# Editing a minibinder against a rodent KHDC1-like protein

Target, a rodent KHDC1-like protein, possibly a single domain of it: MGAWWTWPENFDAPLVFYLTEEQEKVIFGQGDAFLPCIEKHSHTLIQLEPWFTATSHTQVTVVGPPKAKQWLRNMVQYLGHQDARCQAQGLEMLQHVRSQPLTKEDLAFSFIACPDTVLLLS

Starting binder, 67 residues: NEEEEEEELEEAIETAMKFLQSFLEVVAKRRKRAFGGGASDDDLEALKERIKKKFRRFIRIDYNKDQ

A model of the two together, with the target as the first chain:
């Protein structure tokens, strides 16, 4: 099977972003209970580290295929969007990746990464 | 047989560990910056070992997910 971790280029250019404590609980659940299933389903390895600056933030570092990293980036952007329709789409993406593996079709959606639904015509 | 399959998996894991080295350096470098240089070499090595242990487990789970 063509597992993504057998390809060295998938460890290049890790995706890094930061989450508040509240965002971490939304995405990964209490005690990061959903982290393993999100990793498995998104085809990525995700490292969470405490980021102790002024508040309790979590630094997220992701390796995996570029399209998988982009999909996760888009999900987080939708979840944090000020528009309630975008927030609802982010939640739908989150519920999807928690429950089932991302397909090539799912990842093509994240490749055309715009925050509004009108740009999801791929 | 089971013994040959386990050896092949361990070889694949060790190969993937080589790929992980650049990621380990990125995470360790960022932790060192976050703590203003207060993180010791022992702390950074402990972090790398924790990530390696996670990755080894991750690979074994992923290897079996097709079943």
């Amino acid at each position: 099977m063509g597992a993504w971790w057998t390809w060295p280029e998938n460890f290049d250019a890790p995706l890094v972003f930061y989450l508040t404590e509240e965002q971490e609980k939304v995405i990964f659940g209490q005690g990061d209970a959903f982290l393993p299933c999100i990793e498995k389903h998104s085809h990525t390895l995700i490292q969470l580290e405490p980021w102790f600056t002024a508040t309790s933030h979590t630094q997220v570092t992701v390796v995996g295929p570029p399209k998988a990293k982009q999909w996760l980036r888009n999900m987080v952007q939708y979840l944090g969007h000020q528009d309630a329709r975008c927030q609802a789409q982010g939640l739908e993406m989150l519920q999807h990746v928690r429950s089932q593996p991302l397909t090539k079709e799912d990842l093509a959606f994240s490749f055309i990464a715009c925050p509004d639904t009108v740009l999801l015509l791929s | 047989n089971e013994e040959e399959e386990e050896e092949e998996l361990e070889e694949a894991i060790e190969t993937a560990m080589k790929f992980l080295q650049s990621f380990l350096e990125v995470v360790a470098k960022r932790r060192k910056r976050a703590f203003g240089g207060g993180a010791s070499d022992d702390d950074l090595e402990a972090l790398k070992e924790r990530i390696k242990k996670k990755f080894r487990r991750f690979i074994r789970i992923d290897y079996n997910k097709d079943q």

The site combines the target's N-terminal stretch, including W4, W5, W7 and F11, with strand residues such as L45, Q47, E49 and V63 and the helical E39 and K40. Two binder helices lie against it.

All structures and outcomes here come from computation, and none from experiment. Each design is compared with the template, the best binder so far, which is kept unless a replacement is stated. Edits always refer to binder positions.

## Design 1: F23->L/R31->K

What happens when the first helix gives up a ring and an arginine?

Result: The design scores far below the template. Binder F23 ordinarily rests on target P14, Q47, T61 and V63, while binder R31 forms a salt bridge with target E49. The variant has no reliable pose, so neither edit can be singled out.

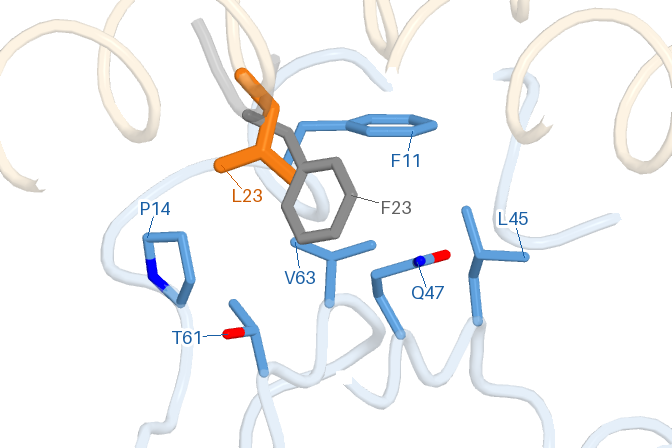
F23->L is overlaid on the template's pose near target P14, Q47, T61 and V63, with the old side chain gray, the new one orange and target residues blue. In every panel, a dashed line is a polar contact in that particular model; the description keeps to bonds found in a majority of the models.

## Design 2: L20->R/K65->E

How do a new charge and a reversed charge fare?

Result: The predicted effect is strongly negative, and the binder's placement becomes uncertain. In the template, L20 meets target F11 and K65 lies against target K40. Glutamate should complement that lysine, making the lost hydrophobic contact at binder position 20 the likelier problem.

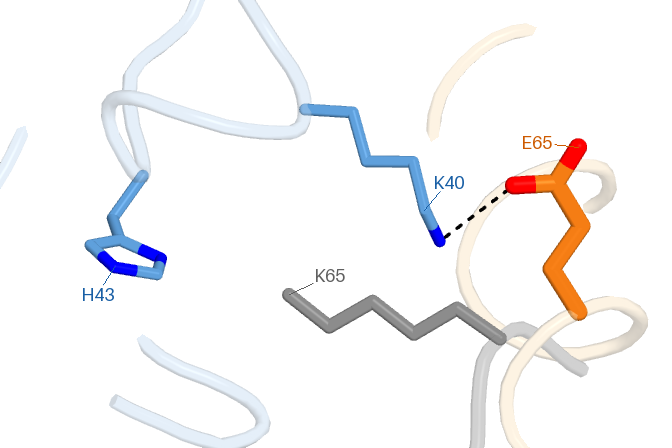
K65->E is shown with target K40 and H43.

## Design 3: R30->N/A34->E

What follows from shortening one side chain and lengthening another?

Result: Both edits together are predicted to be tolerated, with little change. Binder N30 only grazes target V16 and Q59, where arginine packed, and binder E34 keeps alanine's contact with target W51. The arginine's reach seems dispensable.

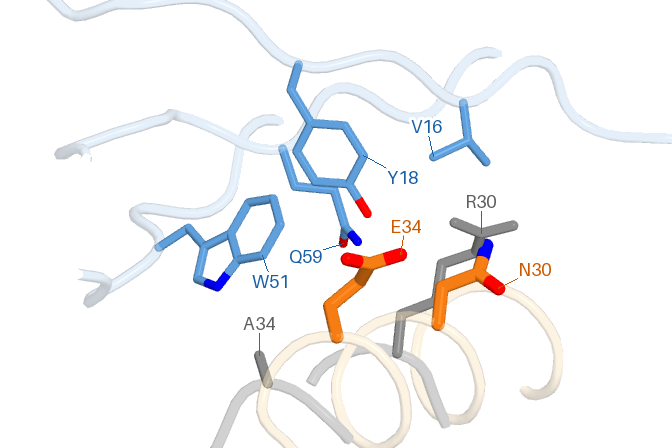
R30->N/A34->E is shown with target V16, Y18, W51 and Q59.

## Design 4: F19->Y/K65->A

What do an added hydroxyl and a trimmed lysine do?

Result: The design scores about level with the template. Binder Y19 keeps target W7, P8 and F11 but loses T6, and binder A65 leaves target K40. Binder R50 also loses its salt bridge to target E49, and binder F58 its contacts with target T44 and L45. The contacts do not explain why this costs so little.

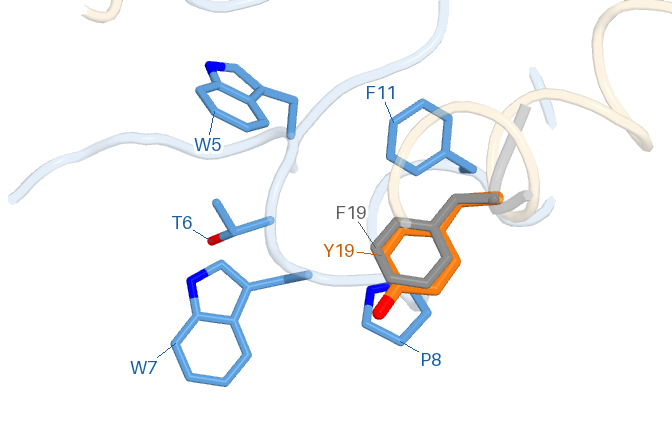
F19->Y is shown with target T6, W7, P8 and F11.

## Design 5: R31->L/L47->A

How does the binder respond to two edits around target E49?

Result: This is expected to be a weaker binder. Its L31 packs against target W51 in place of the salt bridge, and its A47 scarcely reaches target E49, which leucine covered. The new hydrophobic contact apparently cannot repay both losses.

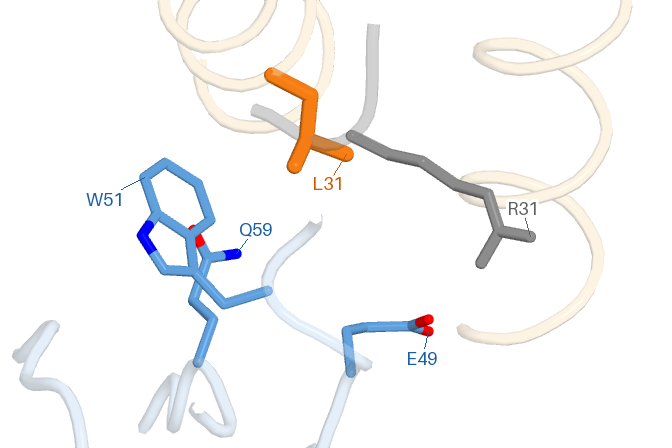
R31->L is shown with target E49, W51 and Q59.

## Design 6: L20->E/I51->V

What comes of an acid in the first helix and a smaller side chain in the second?

Result: The pair is predicted to be very damaging. Binder V51 still meets target Q47, now joined by binder K54. However, binder E20 loses target F11, and neighbouring F19 loses target W7. Either charge at position 20 has now accompanied a large drop, suggesting that this aromatic patch needs a nonpolar partner.

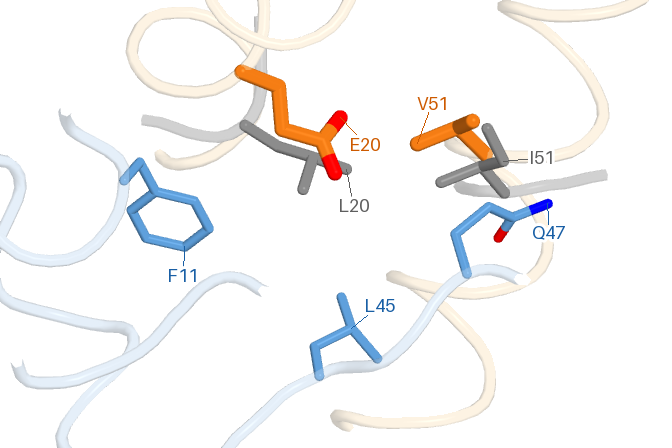
I51->V/L20->E is shown with target F11, L45 and Q47.

## Design 7: F19->Y/V27->L

How does the tyrosine fare alongside a longer residue at 27?

Result: The predicted effect is roughly neutral. Binder Y19 again retains target W7, P8 and F11. Binder L27 just brushes target Q59 and T61, whereas valine packed on T61, so extra length adds no packing. Binder R31 swaps its salt bridge with target E49 for a hydrogen bond to the target's P50 backbone.

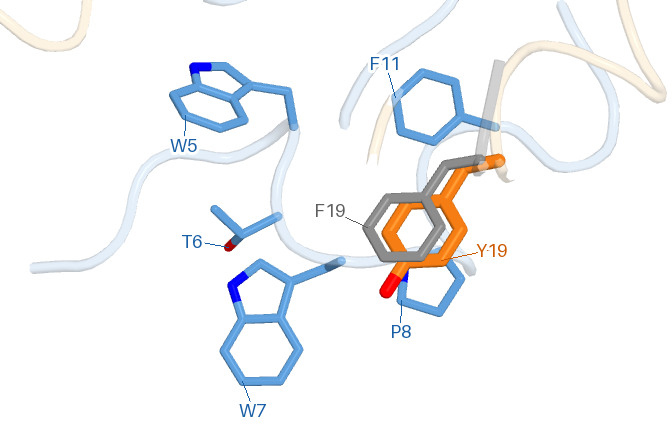
F19->Y is shown with target W5, W7, P8 and F11.

## Design 8: A12->M/F55->L

What if bulk is added on one side of target W5 and removed on another?

Result: The variant scores far below the template and finds no dependable pose. Binder A12 had only skimmed target W5, while binder F55 spanned target W5, F11 and L45. Leucine may underfill that hydrophobic cluster, though methionine could also contribute.

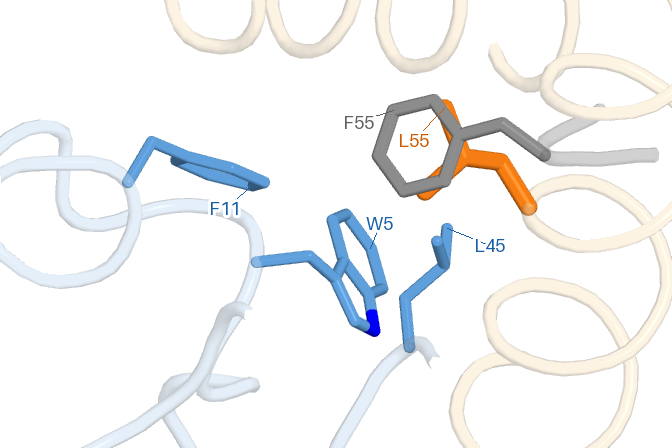
F55->L is shown with target W5, F11 and L45.

## Design 9: F23->I/R30->D

What do a branched side chain and a short acid bring to the first helix?

Result: The pair is predicted to be advantageous and becomes the template. Binder I23 keeps target P14 and V63, gives up polar Q47 and T61, and gains F11, plausibly a better hydrophobic match. Binder D30 makes only glancing contact with target V16 and Q59. Elsewhere, binder K54 gains target Q47, and binder R31 moves from target E49 to the P50 backbone. Credit cannot be divided between the edits.

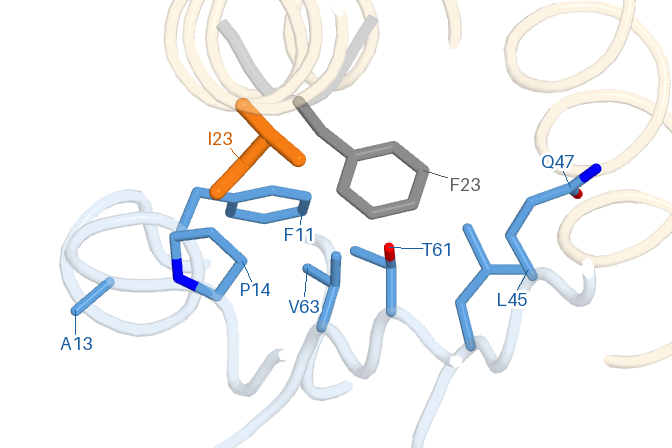
F23->I is shown with target F11, P14, Q47, T61 and V63.

## Design 10: D30->E/R50->G

What is the effect of a longer acid together with a glycine?

Result: A much weaker binder is expected. Its E30 gains packing on target V16 and a hydrogen bond to target Y18, but G50 loses the salt bridge to target E49, and K65 leaves target K40. Design 4 lost that bridge harmlessly, so glycine's tendency to destabilize helices may matter more.

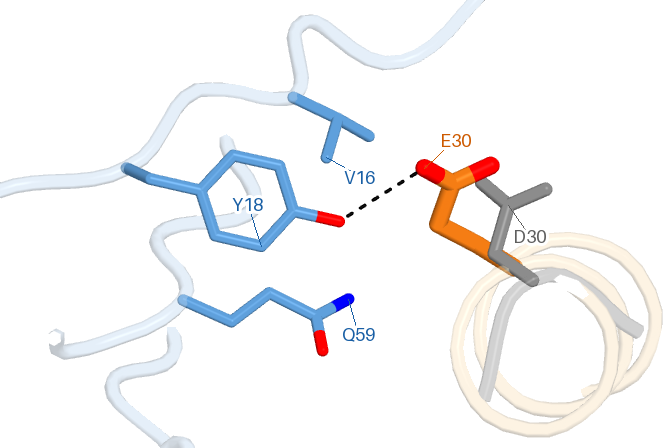
D30->E is shown with target V16, Y18 and Q59.

## Design 11: A16->L/F58->Y

How do two larger side chains fare near the target's N-terminus?

Result: The predicted effect is sharply negative, with no settled pose. In the template, A16 lightly touches target W5, and F58 sits among target W4, E39, T44 and L45. Leucine could crowd the binder's helices, or the hydroxyl could fit poorly.

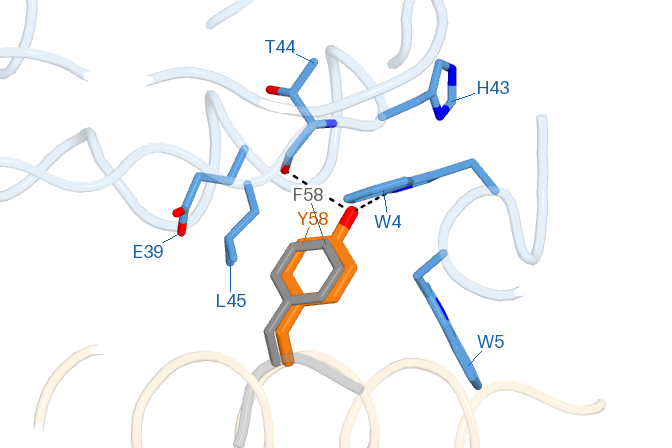
F58->Y is shown with target W4, E39, T44 and L45.

## Design 12: R31->E/K54->V

What happens when two positive side chains are replaced?

Result: The design falls far below the template and cannot be placed reliably. Binder K54 had bridged to target E39, packed on L45 and Q47, and hydrogen-bonded to the I46 backbone. Valine can make neither polar bond. Binder E31 cannot donate arginine's hydrogen bond to target P50 and may repel target E49.

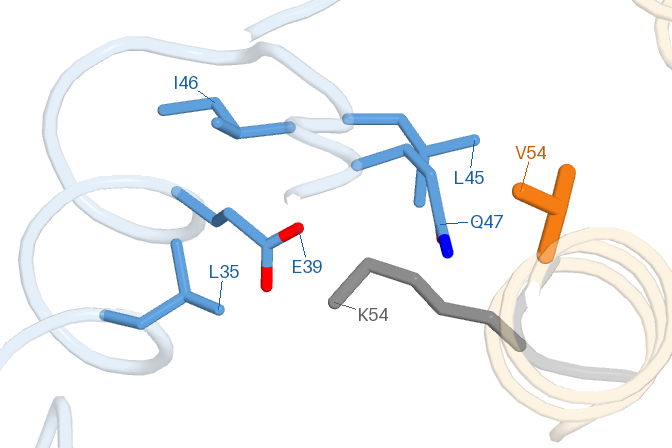
K54->V is overlaid on the template's pose near target E39, L45, I46 and Q47.

## Design 13: A34->I/K54->Y

How do isoleucine and tyrosine do at these positions?

Result: They are predicted to be severely damaging, again leaving the pose unresolved. Tyrosine has reach but lacks the charge that pairs binder K54 with target E39. Isoleucine might also fit poorly where binder A34 met target W51, although glutamate was accepted there.

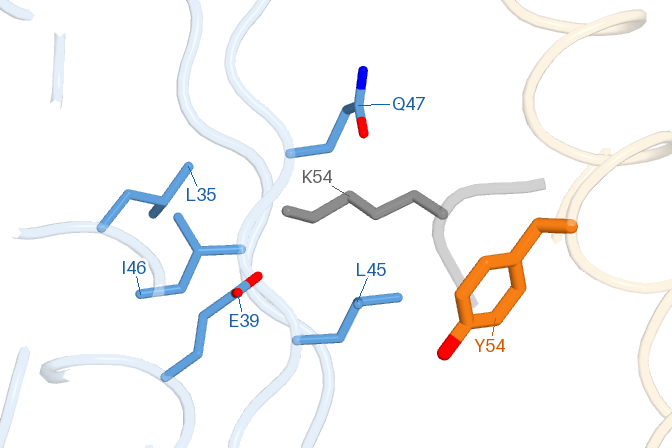
K54->Y is overlaid on the template's pose near target E39, L45, I46 and Q47.

## Design 14: A12->I/R31->I

What do two isoleucines in the first helix change?

Result: The design scores below the template. Binder I12 and D62 now pack on target W5, and binder I31 trades the hydrogen bond to target P50 for packing on W51 and Q59. Binder K54 loses target Q47, and binder K65 loses target K40. As in design 5, hydrophobic contact at 31 seems a poor substitute for polar bonding.

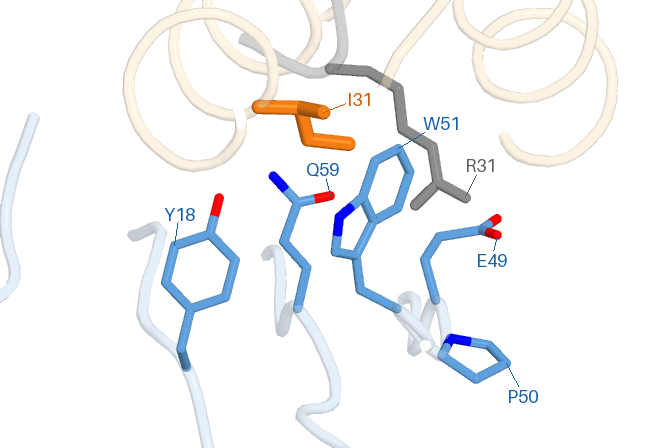
R31->I is shown with target E49, P50, W51 and Q59.

## Design 15: A16->E/K54->G

What follows from an acid at 16 and a glycine at 54?

Result: Binding is expected to be far weaker, and no trustworthy pose emerges. Glycine removes the side chain that joined binder position 54 to target E39 and I46, while glutamate puts charge near target W5. Every replacement of K54 has cost the pose, which suggests an anchor, though each came with another edit.

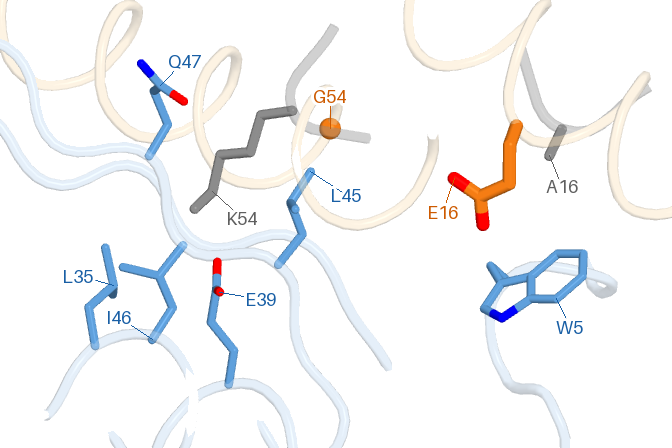
K54->G/A16->E is overlaid on the template's pose near target W5, E39, L45 and I46.

## Design 16: F19->Y/F58->L

How does tyrosine at 19 combine with leucine at 58?

Result: The predicted effect is positive, and this design becomes the template. Binder Y19 keeps target W7, P8 and F11. Binder L58 holds target E39 and L45 but releases W4 and T44, and binder V26 loses target P14. Since Y19 appeared in two neutral designs, leucine is the likelier contributor, though the contacts do not show why.

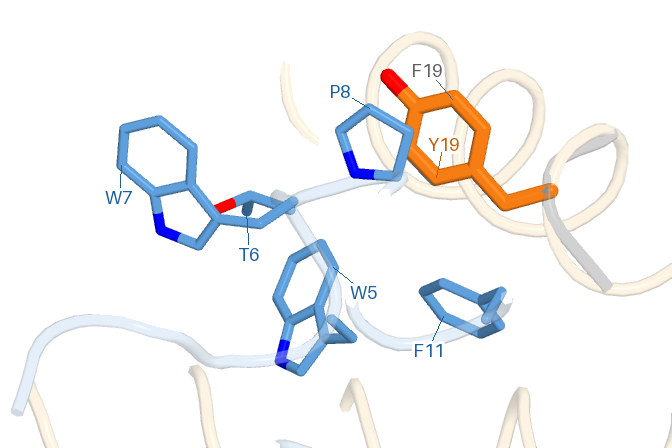
F19->Y is shown with target W7, P8 and F11.

## Design 17: V26->Q/K65->E

What do a polar residue at 26 and a charge reversal at 65 do together?

Result: The design scores above the template and replaces it. Binder Q26 grazes target P14 and V16, where valine had no lasting contact. Binder E65 turns a like-charge encounter with target K40 into a salt bridge, the likeliest source of the gain. This also points to L20->R as the trouble in design 2.

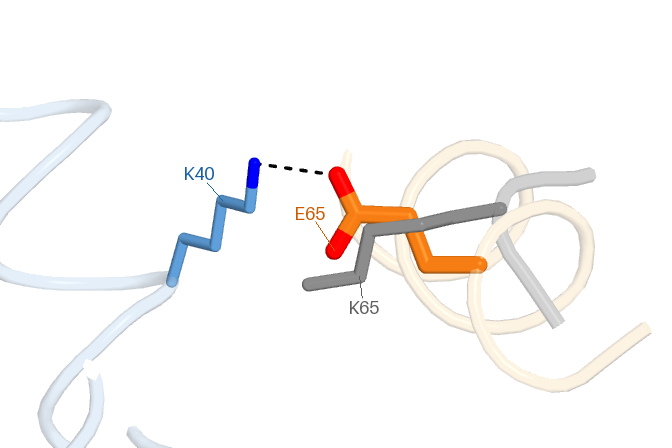
K65->E is shown with target K40.

## Design 18: R31->K/F35->L

What changes when lysine replaces arginine and leucine replaces a ring?

Result: The edits are predicted to be tolerated, leaving the outcome about the same. In this template R31 again bridges to target E49, and binder K31 keeps that bridge while hydrogen-bonding to the target's P50 backbone. Binder L35 still meets target F52. Lysine's acceptance here casts suspicion on F23->L in design 1, although the template differs.

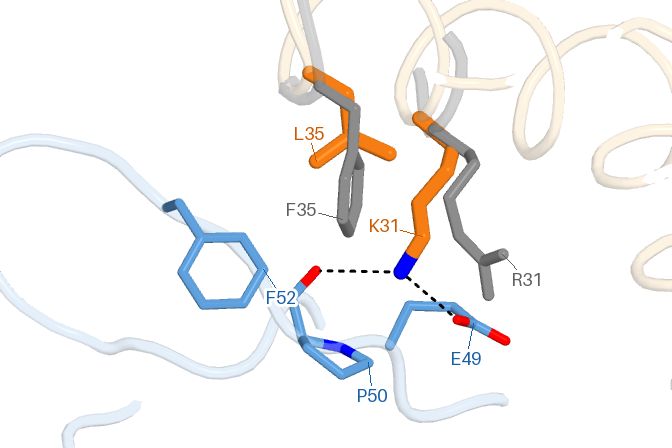
R31->K/F35->L is shown with target E49, P50 and F52.

## Design 19: Y19->I/R31->N

How do two shorter side chains fare in the first helix?

Result: This is expected to be a far weaker binder. Its I19 retains target F11 but loses W7 and P8, and its N31 exchanges the bridge to target E49 for packing and a hydrogen bond with Q59. Binder I23 also loses target V63, and binder F55 loses target W4. Lost aromatic surface and lost charge could both contribute.

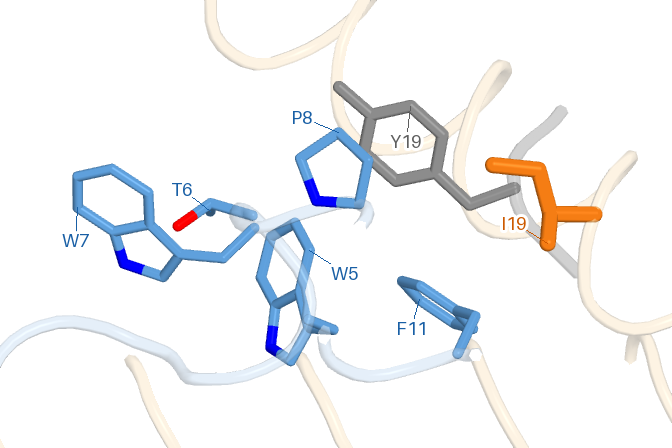
Y19->I is shown with target W7, P8 and F11.

## The final design

Design 17 is the best overall. It carries F19->Y/F23->I/V26->Q/R30->D/F58->L/K65->E, scores far above the start and has a confidently predicted interface.

Final sequence: NEEEEEEELEEAIETAMKYLQSILEQVAKDRKRAFGGGASDDDLEALKERIKKKFRRLIRIDYNEDQ

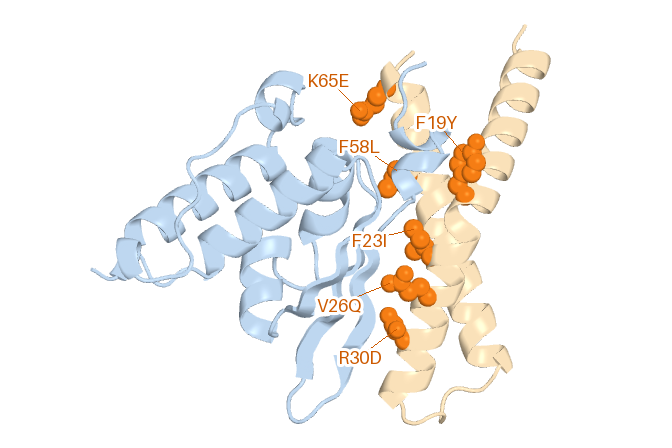
The whole final complex is shown with the target pale blue, the binder pale orange and side chains that differ from the start as orange spheres.

## What this target wants

The predictions favor hydrophobic cover for target W5, W7, P8, F11, P14 and L45. The binder supplies it with an aromatic ring at 19, leucine at 20, isoleucine at 23, phenylalanine at 55 and leucine at 58.

Around that patch, they favor complementary charges: binder K54 for target E39 and the I46 backbone, arginine or lysine at binder 31 for target E49, and binder E65 for target K40. Binder position 30 accepts a short polar residue, and in the final model D30 hydrogen-bonds to target Q59.

The models argue against charge at binder position 20, loss of the rings at 19 or 55, replacement of K54, and neutral or acidic residues at 31. Glycine at 50 and larger residues at 12 or 16 also appear only in poorer designs. Because every design pairs two edits, these preferences remain inferences.